Researcher: The target is an RpiB/LacA/LacB family sugar-phosphate isomerase from Eubacteriales, and the design is an 85-residue minibinder.

Target sequence: MKIAIASDASGFRLKEHVKQVLREAGHDVTDVGQQREDETVRYYEAGELLARAIQSGAYERGFVMCGSGAGVCMTAGKFRGVYAVACESEYTAAELRRITNANVMAMGEKVVTPAVAGRMALAFVDSGWCDGMTPDKAGMVHEGFARIREIERTQA

Starting binder: MPKLSEAQIKERITENHRRLAATGRAEHLIAIFRLIRQGKPTPGFRRFLRQLDRRFEEAAASGEIDPEDARDGRSFIQQWLKHAR

Where do they meet?

Modeller: Mainly along a helical stretch of the target from P135 to R153, with its loop residues W129 and C130 alongside. The binder lays helices 2 and 4 against this surface. All structures and binding changes here come from computational predictions, not measurements. Each trial is built on and compared with the parent sequence, meaning the best design so far.

Researcher: What does the swap D69A in binder helix 4 do?

Modeller: It is predicted to impair binding. D69 forms salt bridges with target R149 and R153, and with alanine there the binder cannot be placed reliably. Removing a negative charge beside those arginines is the likely cost.

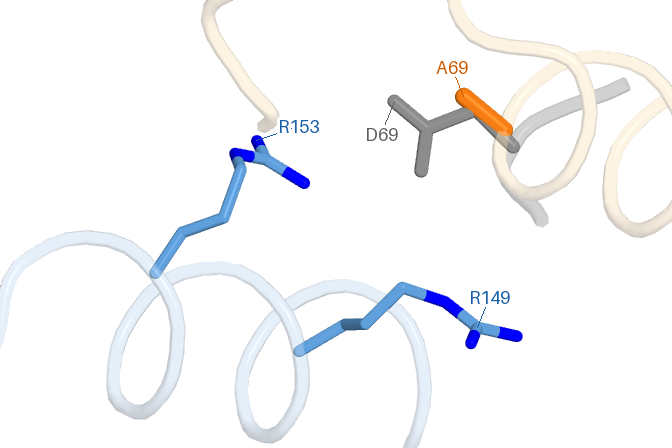
D69A beside target R149 and R153, with the old side chain gray, the new one orange and target residues blue. The close-ups each come from a single predicted structure, whose polar contacts are dashed; the description keeps to bonds found in a majority of the models.

Researcher: And its neighbor, E68I?

Modeller: That comes out ahead in the prediction and joins the parent sequence. Glutamate rests against target R149, while isoleucine reaches F145 too, suggesting that a nonpolar side chain suits this aromatic neighbor. On helix 2, A26 and I30 gain contact with target A146, and I30 with R147. In exchange, binder D72 loses its packing and salt bridge with target R149, and binder W80 leaves P135.

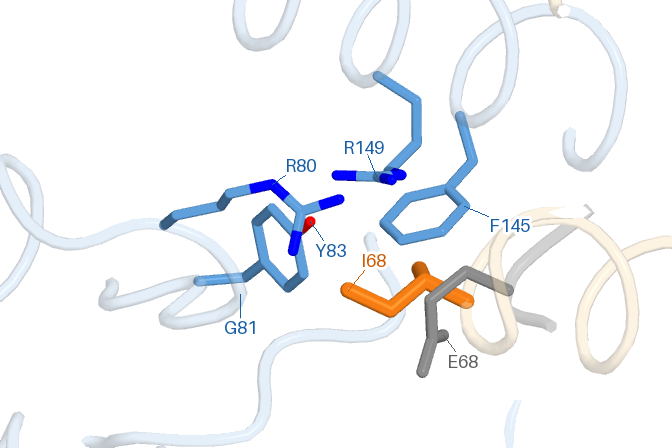
E68I with target R80, G81, Y83, F145 and R149.

Researcher: How does R37A in helix 2 fare?

Modeller: It is computed to be unfavorable. Arginine lies against target D136 and pairs with the charges of D136 and E143, whereas alanine only grazes D136. Binder W80 regains target P135, apparently too little to offset the missing salt bridges.

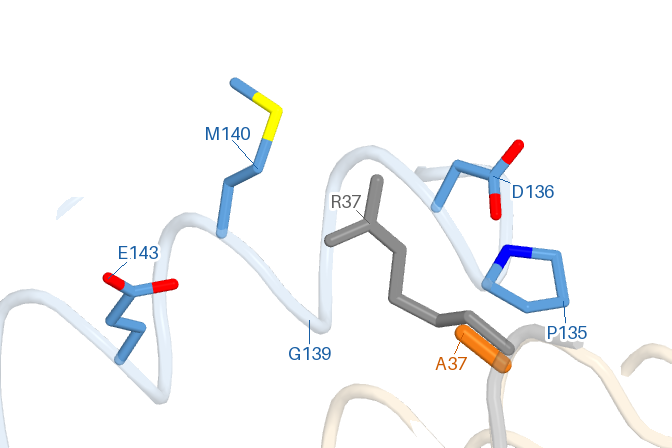
R37A near target P135, D136 and E143.

Researcher: What about F33L+R37W+D69A?

Modeller: Together they are expected to hurt badly. In the parent sequence, F33 sits against target H142 and E143, R37 pairs with target acids, and D69 with target arginines. The variant has no dependable placement. Losing salt bridges on both helices may contribute, but this trial cannot separate the swaps.

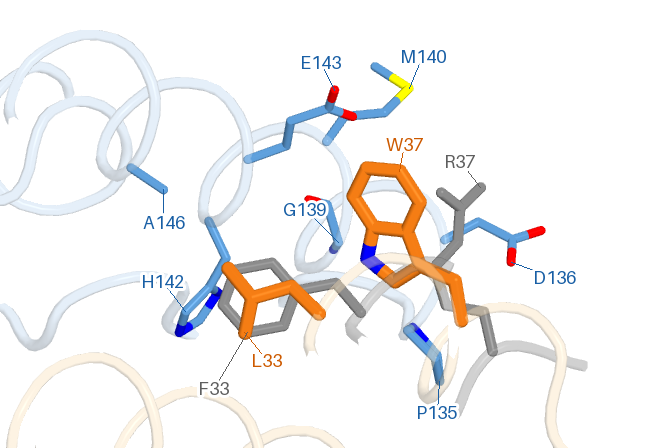
R37W and F33L near target P135, D136, H142 and E143.

Researcher: And L29V+D72L+S75R?

Modeller: That set is predicted to be strongly deleterious. L29 on helix 2 only brushes target A146. On helix 4, D72 and S75 both touch target W129, and D72 also meets F145 and hydrogen bonds to H142. Leucine's side chain cannot hydrogen bond, and arginine might crowd the site, but the variant's position is too uncertain to assign blame.

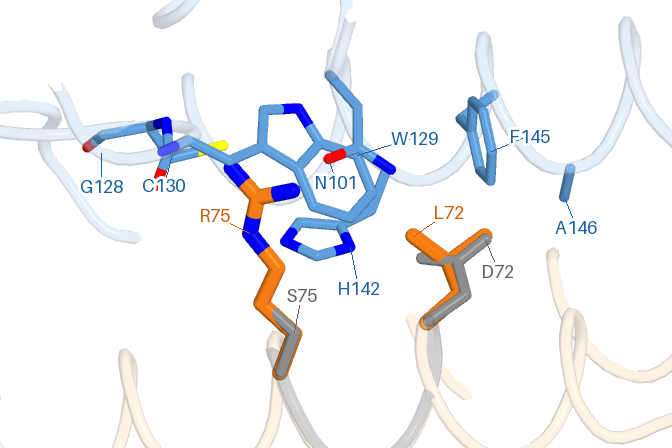
D72L and S75R overlaid on the parent sequence's pose, near target W129, H142 and F145.

Researcher: What happens with R25L, in the loop before helix 2?

Modeller: It falls far behind in the prediction. R25 makes only glancing contact with target E150, yet the leucine variant has no trustworthy docking arrangement. The contacts do not explain so large a loss.

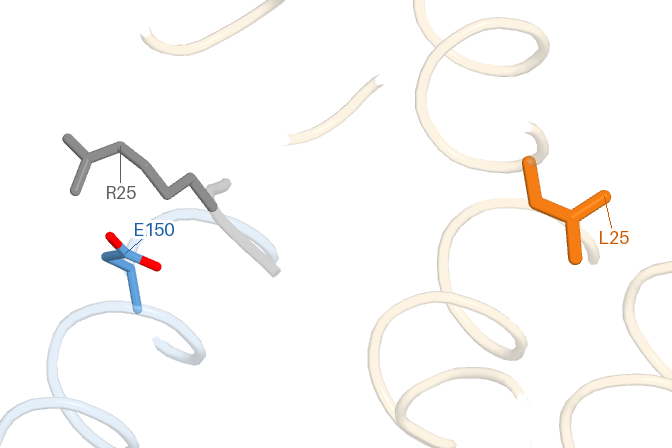
R25L overlaid on the parent sequence's pose, beside target E150.

Researcher: And R25E at the same position?

Modeller: This one is predicted to be neutral, so the parent sequence keeps arginine. A faint contact with target E150 gives way to a faint one with R153. Since reversing the charge changes little, lost positive charge is unlikely to explain the leucine result.

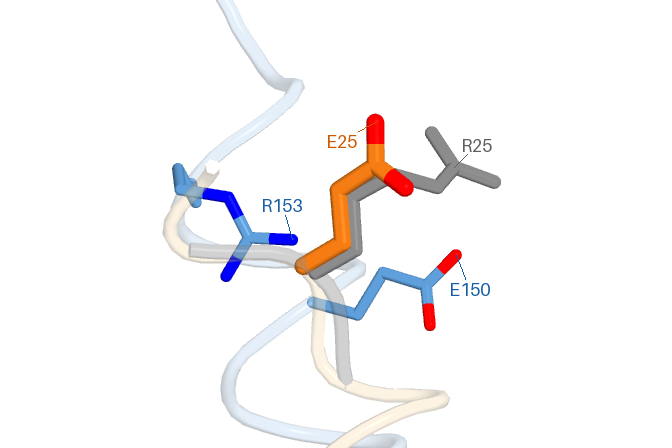
R25E with target E150 and R153.

Researcher: What comes of R25Y+R37L+D72N?

Modeller: The combination is predicted to improve binding, and all three swaps are carried forward. Y25 skims target E150 and R153. L37 gives up arginine's salt bridges and settles against the nonpolar ring of target P135. N72 retains contact with target W129 and F145, lies against H142 and hydrogen bonds to its backbone. Binder S75 and the backbone of F76 also gain hydrogen bonds to H142. Asparagine's side chain can donate a hydrogen bond where charged aspartate's cannot, which may suit this spot, but no swap can be credited alone.

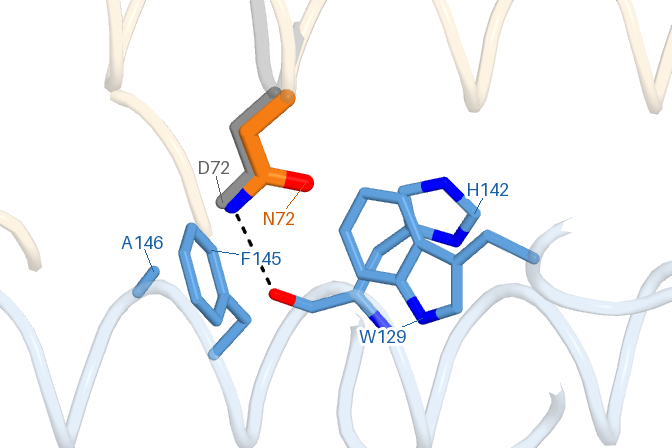
D72N among target W129, H142, F145 and A146.

Researcher: How about I30N in helix 2?

Modeller: It is computed to be highly unfavorable. Isoleucine spans target E143, A146 and R147, while asparagine keeps only E143. Binder D69 also loses its salt bridge to target R153. A polar amide is probably a poor match for the alanine and the hydrocarbon stems of the charged residues in this patch.

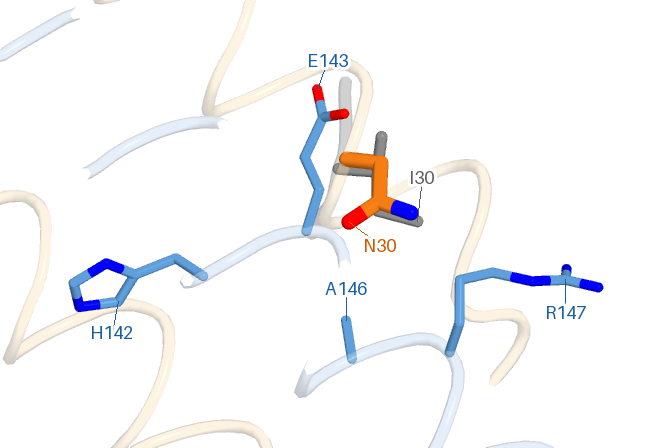
I30N with target H142, E143, A146 and R147.

Researcher: What does S75H do in helix 4?

Modeller: It comes out about level in the prediction, and serine stays. Either residue touches target W129 and H142 and hydrogen bonds to H142, so the larger ring seems to add nothing that the hydroxyl does not already supply.

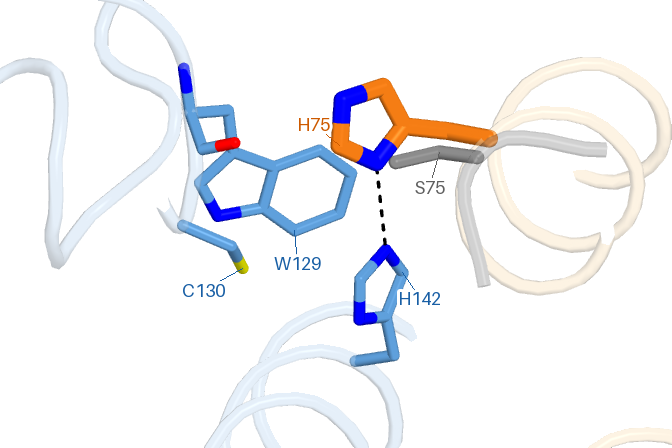
S75H beside target W129, C130 and H142.

Researcher: And N72H?

Modeller: That swap is predicted to impair binding severely. Histidine keeps asparagine's contacts, adds target A146 and makes a further hydrogen bond to H142. Its surroundings shift, however. Binder I68 leaves target F145 for R80 and G81, binder F33 loses E143, and binder S75 loses W129, although binder Q79 gains a hydrogen bond to H142. The bulkier ring may win its local contacts by disturbing more useful packing elsewhere.

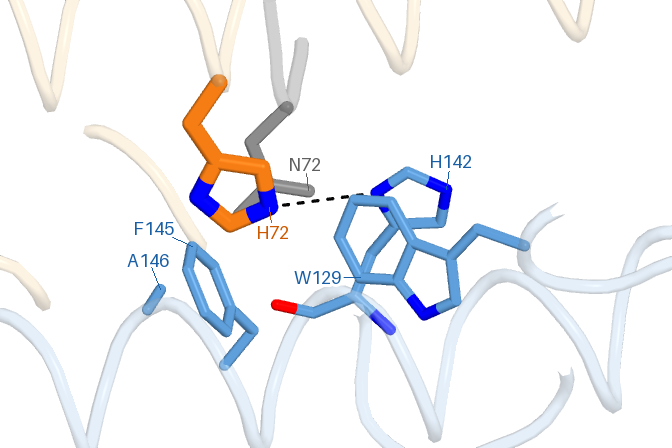
N72H among target W129, H142, F145 and A146.

Researcher: What if I68E restores the starting residue?

Modeller: It is expected to hurt greatly. Isoleucine covers target F145 and R149, and with glutamate back, no convincing complex emerges. This agrees with the earlier trial here: nonpolar contact with F145 appears more valuable than an extra negative charge near R149.

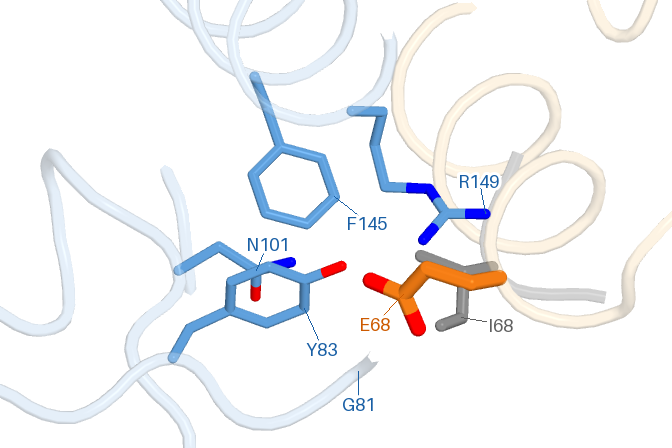
I68E overlaid on the parent sequence's pose, near target Y83, F145 and R149.

Researcher: How does I30E compare?

Modeller: The prediction puts it far behind. Glutamate still reaches target E143 and R147 but loses A146, and it brings a negative charge close to that of E143. Both polar replacements of I30 give up A146, which points to a need for nonpolar packing there.

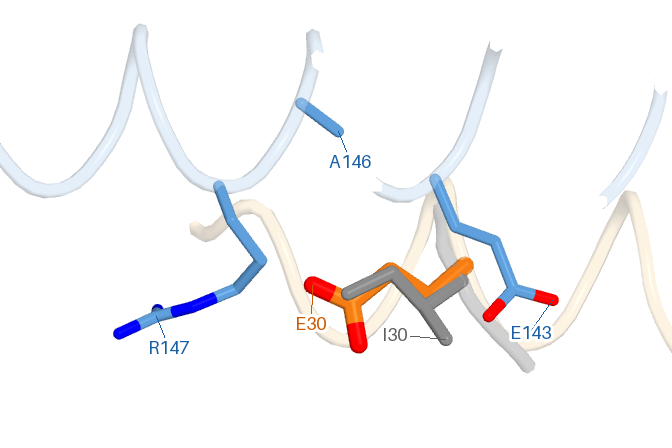
I30E with target E143, A146 and R147.

Researcher: What about L37I+D66E+N72H?

Modeller: These are computed to be very unfavorable together. In the parent sequence, L37 meets target P135, loop residue D66 forms a salt bridge with target R149, and N72 nestles among target W129, H142 and F145. The variant's placement is too doubtful to read new contacts. N72H alone carries a large predicted penalty and could account for this, leaving the two conservative swaps unresolved.

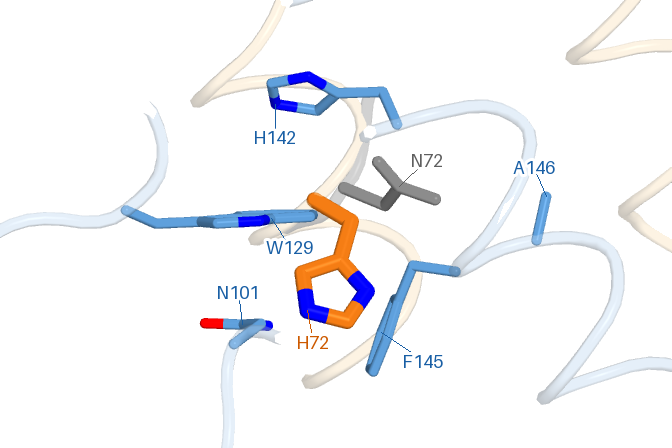
N72H overlaid on the parent sequence's pose, near target W129, H142, F145 and A146.

Researcher: And L37A by itself?

Modeller: It is predicted to be deleterious. Leucine leans on target P135, while alanine holds no consistent contact with the target. Alanine now trails both arginine and leucine here, suggesting that the position needs enough length to reach a partner, whether charged or nonpolar.

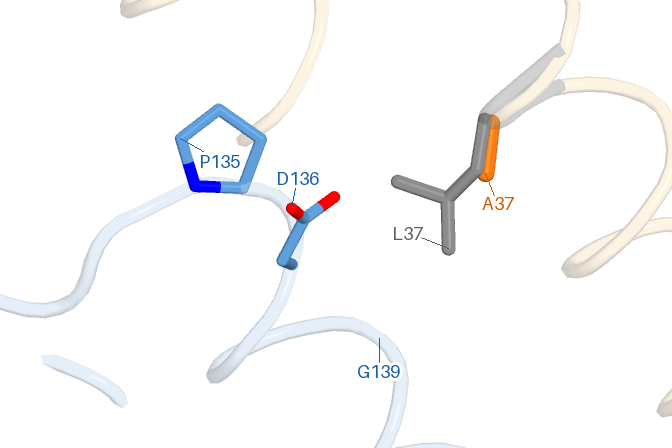
L37A near target P135, D136 and G139.

Researcher: What does Q79H in helix 4 do?

Modeller: It is expected to help, and it enters the parent sequence. Glutamine hydrogen bonds to the backbone of target W129. Histidine bonds to the backbone of M133 instead and fits against C130, M133 and A138, so its ring plausibly supplies packing while preserving a polar anchor. Elsewhere, binder Y25 closes onto target R153, while binder D69 loses its salt bridge to that arginine.

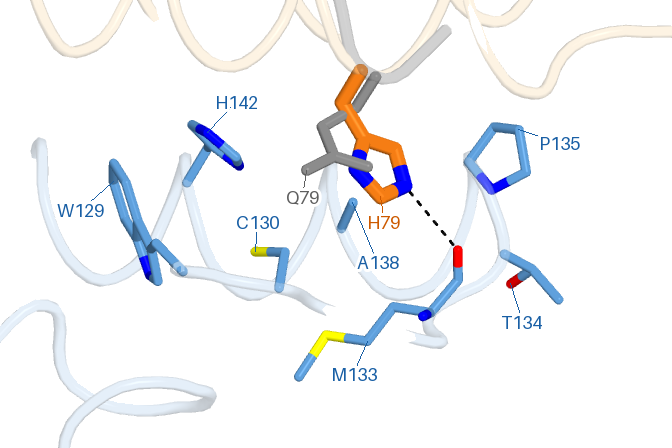
Q79H with target W129, C130, M133 and A138.

Researcher: Which design is best overall?

Modeller: The one carrying R25Y+R37L+E68I+D72N+Q79H. It comes out far ahead of the start in the prediction, with a confidently modelled interface.

Final binder: MPKLSEAQIKERITENHRRLAATGYAEHLIAIFRLILQGKPTPGFRRFLRQLDRRFEEAAASGEIDPIDARNGRSFIQHWLKHAR

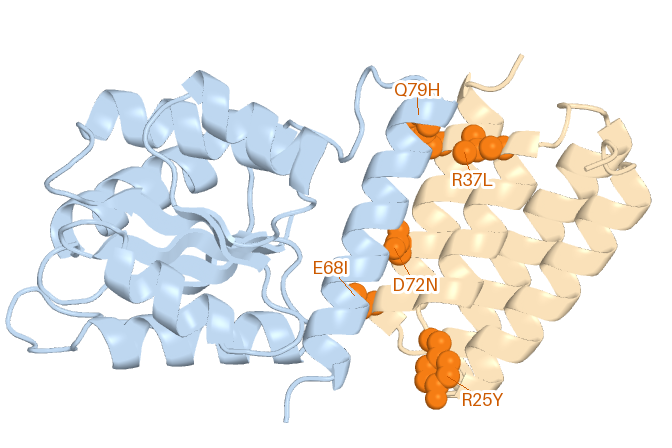
The whole final complex, with the target pale blue, the binder pale orange and side chains that differ from the start as orange spheres.

Researcher: So what does this target want from a binder?

Modeller: The predictions favor nonpolar packing around a polar center. Single swaps support isoleucine at binder position 30 against target A146, isoleucine at 68 against F145, and histidine at 79 beside C130, M133 and A138. Position 37 benefits from reach, as with leucine on target P135.

At the center, the favored design surrounds target H142 with the rings of binder F33 and F76 and hydrogen bonds from N72 and S75, though neither phenylalanine is tested alone. Asparagine is much preferred to histidine at 72, while 75 accepts serine or histidine. Salt bridges complete the interface, joining binder D66 and D69 to target R149, and binder R34 to target E143.

The predictions argue against asparagine or glutamate at 30, glutamate at 68, alanine at 37 or 69, and, for unclear reasons, leucine at 25. They also favor judging a swap by the whole interface, since new contacts at one position can come with losses at others.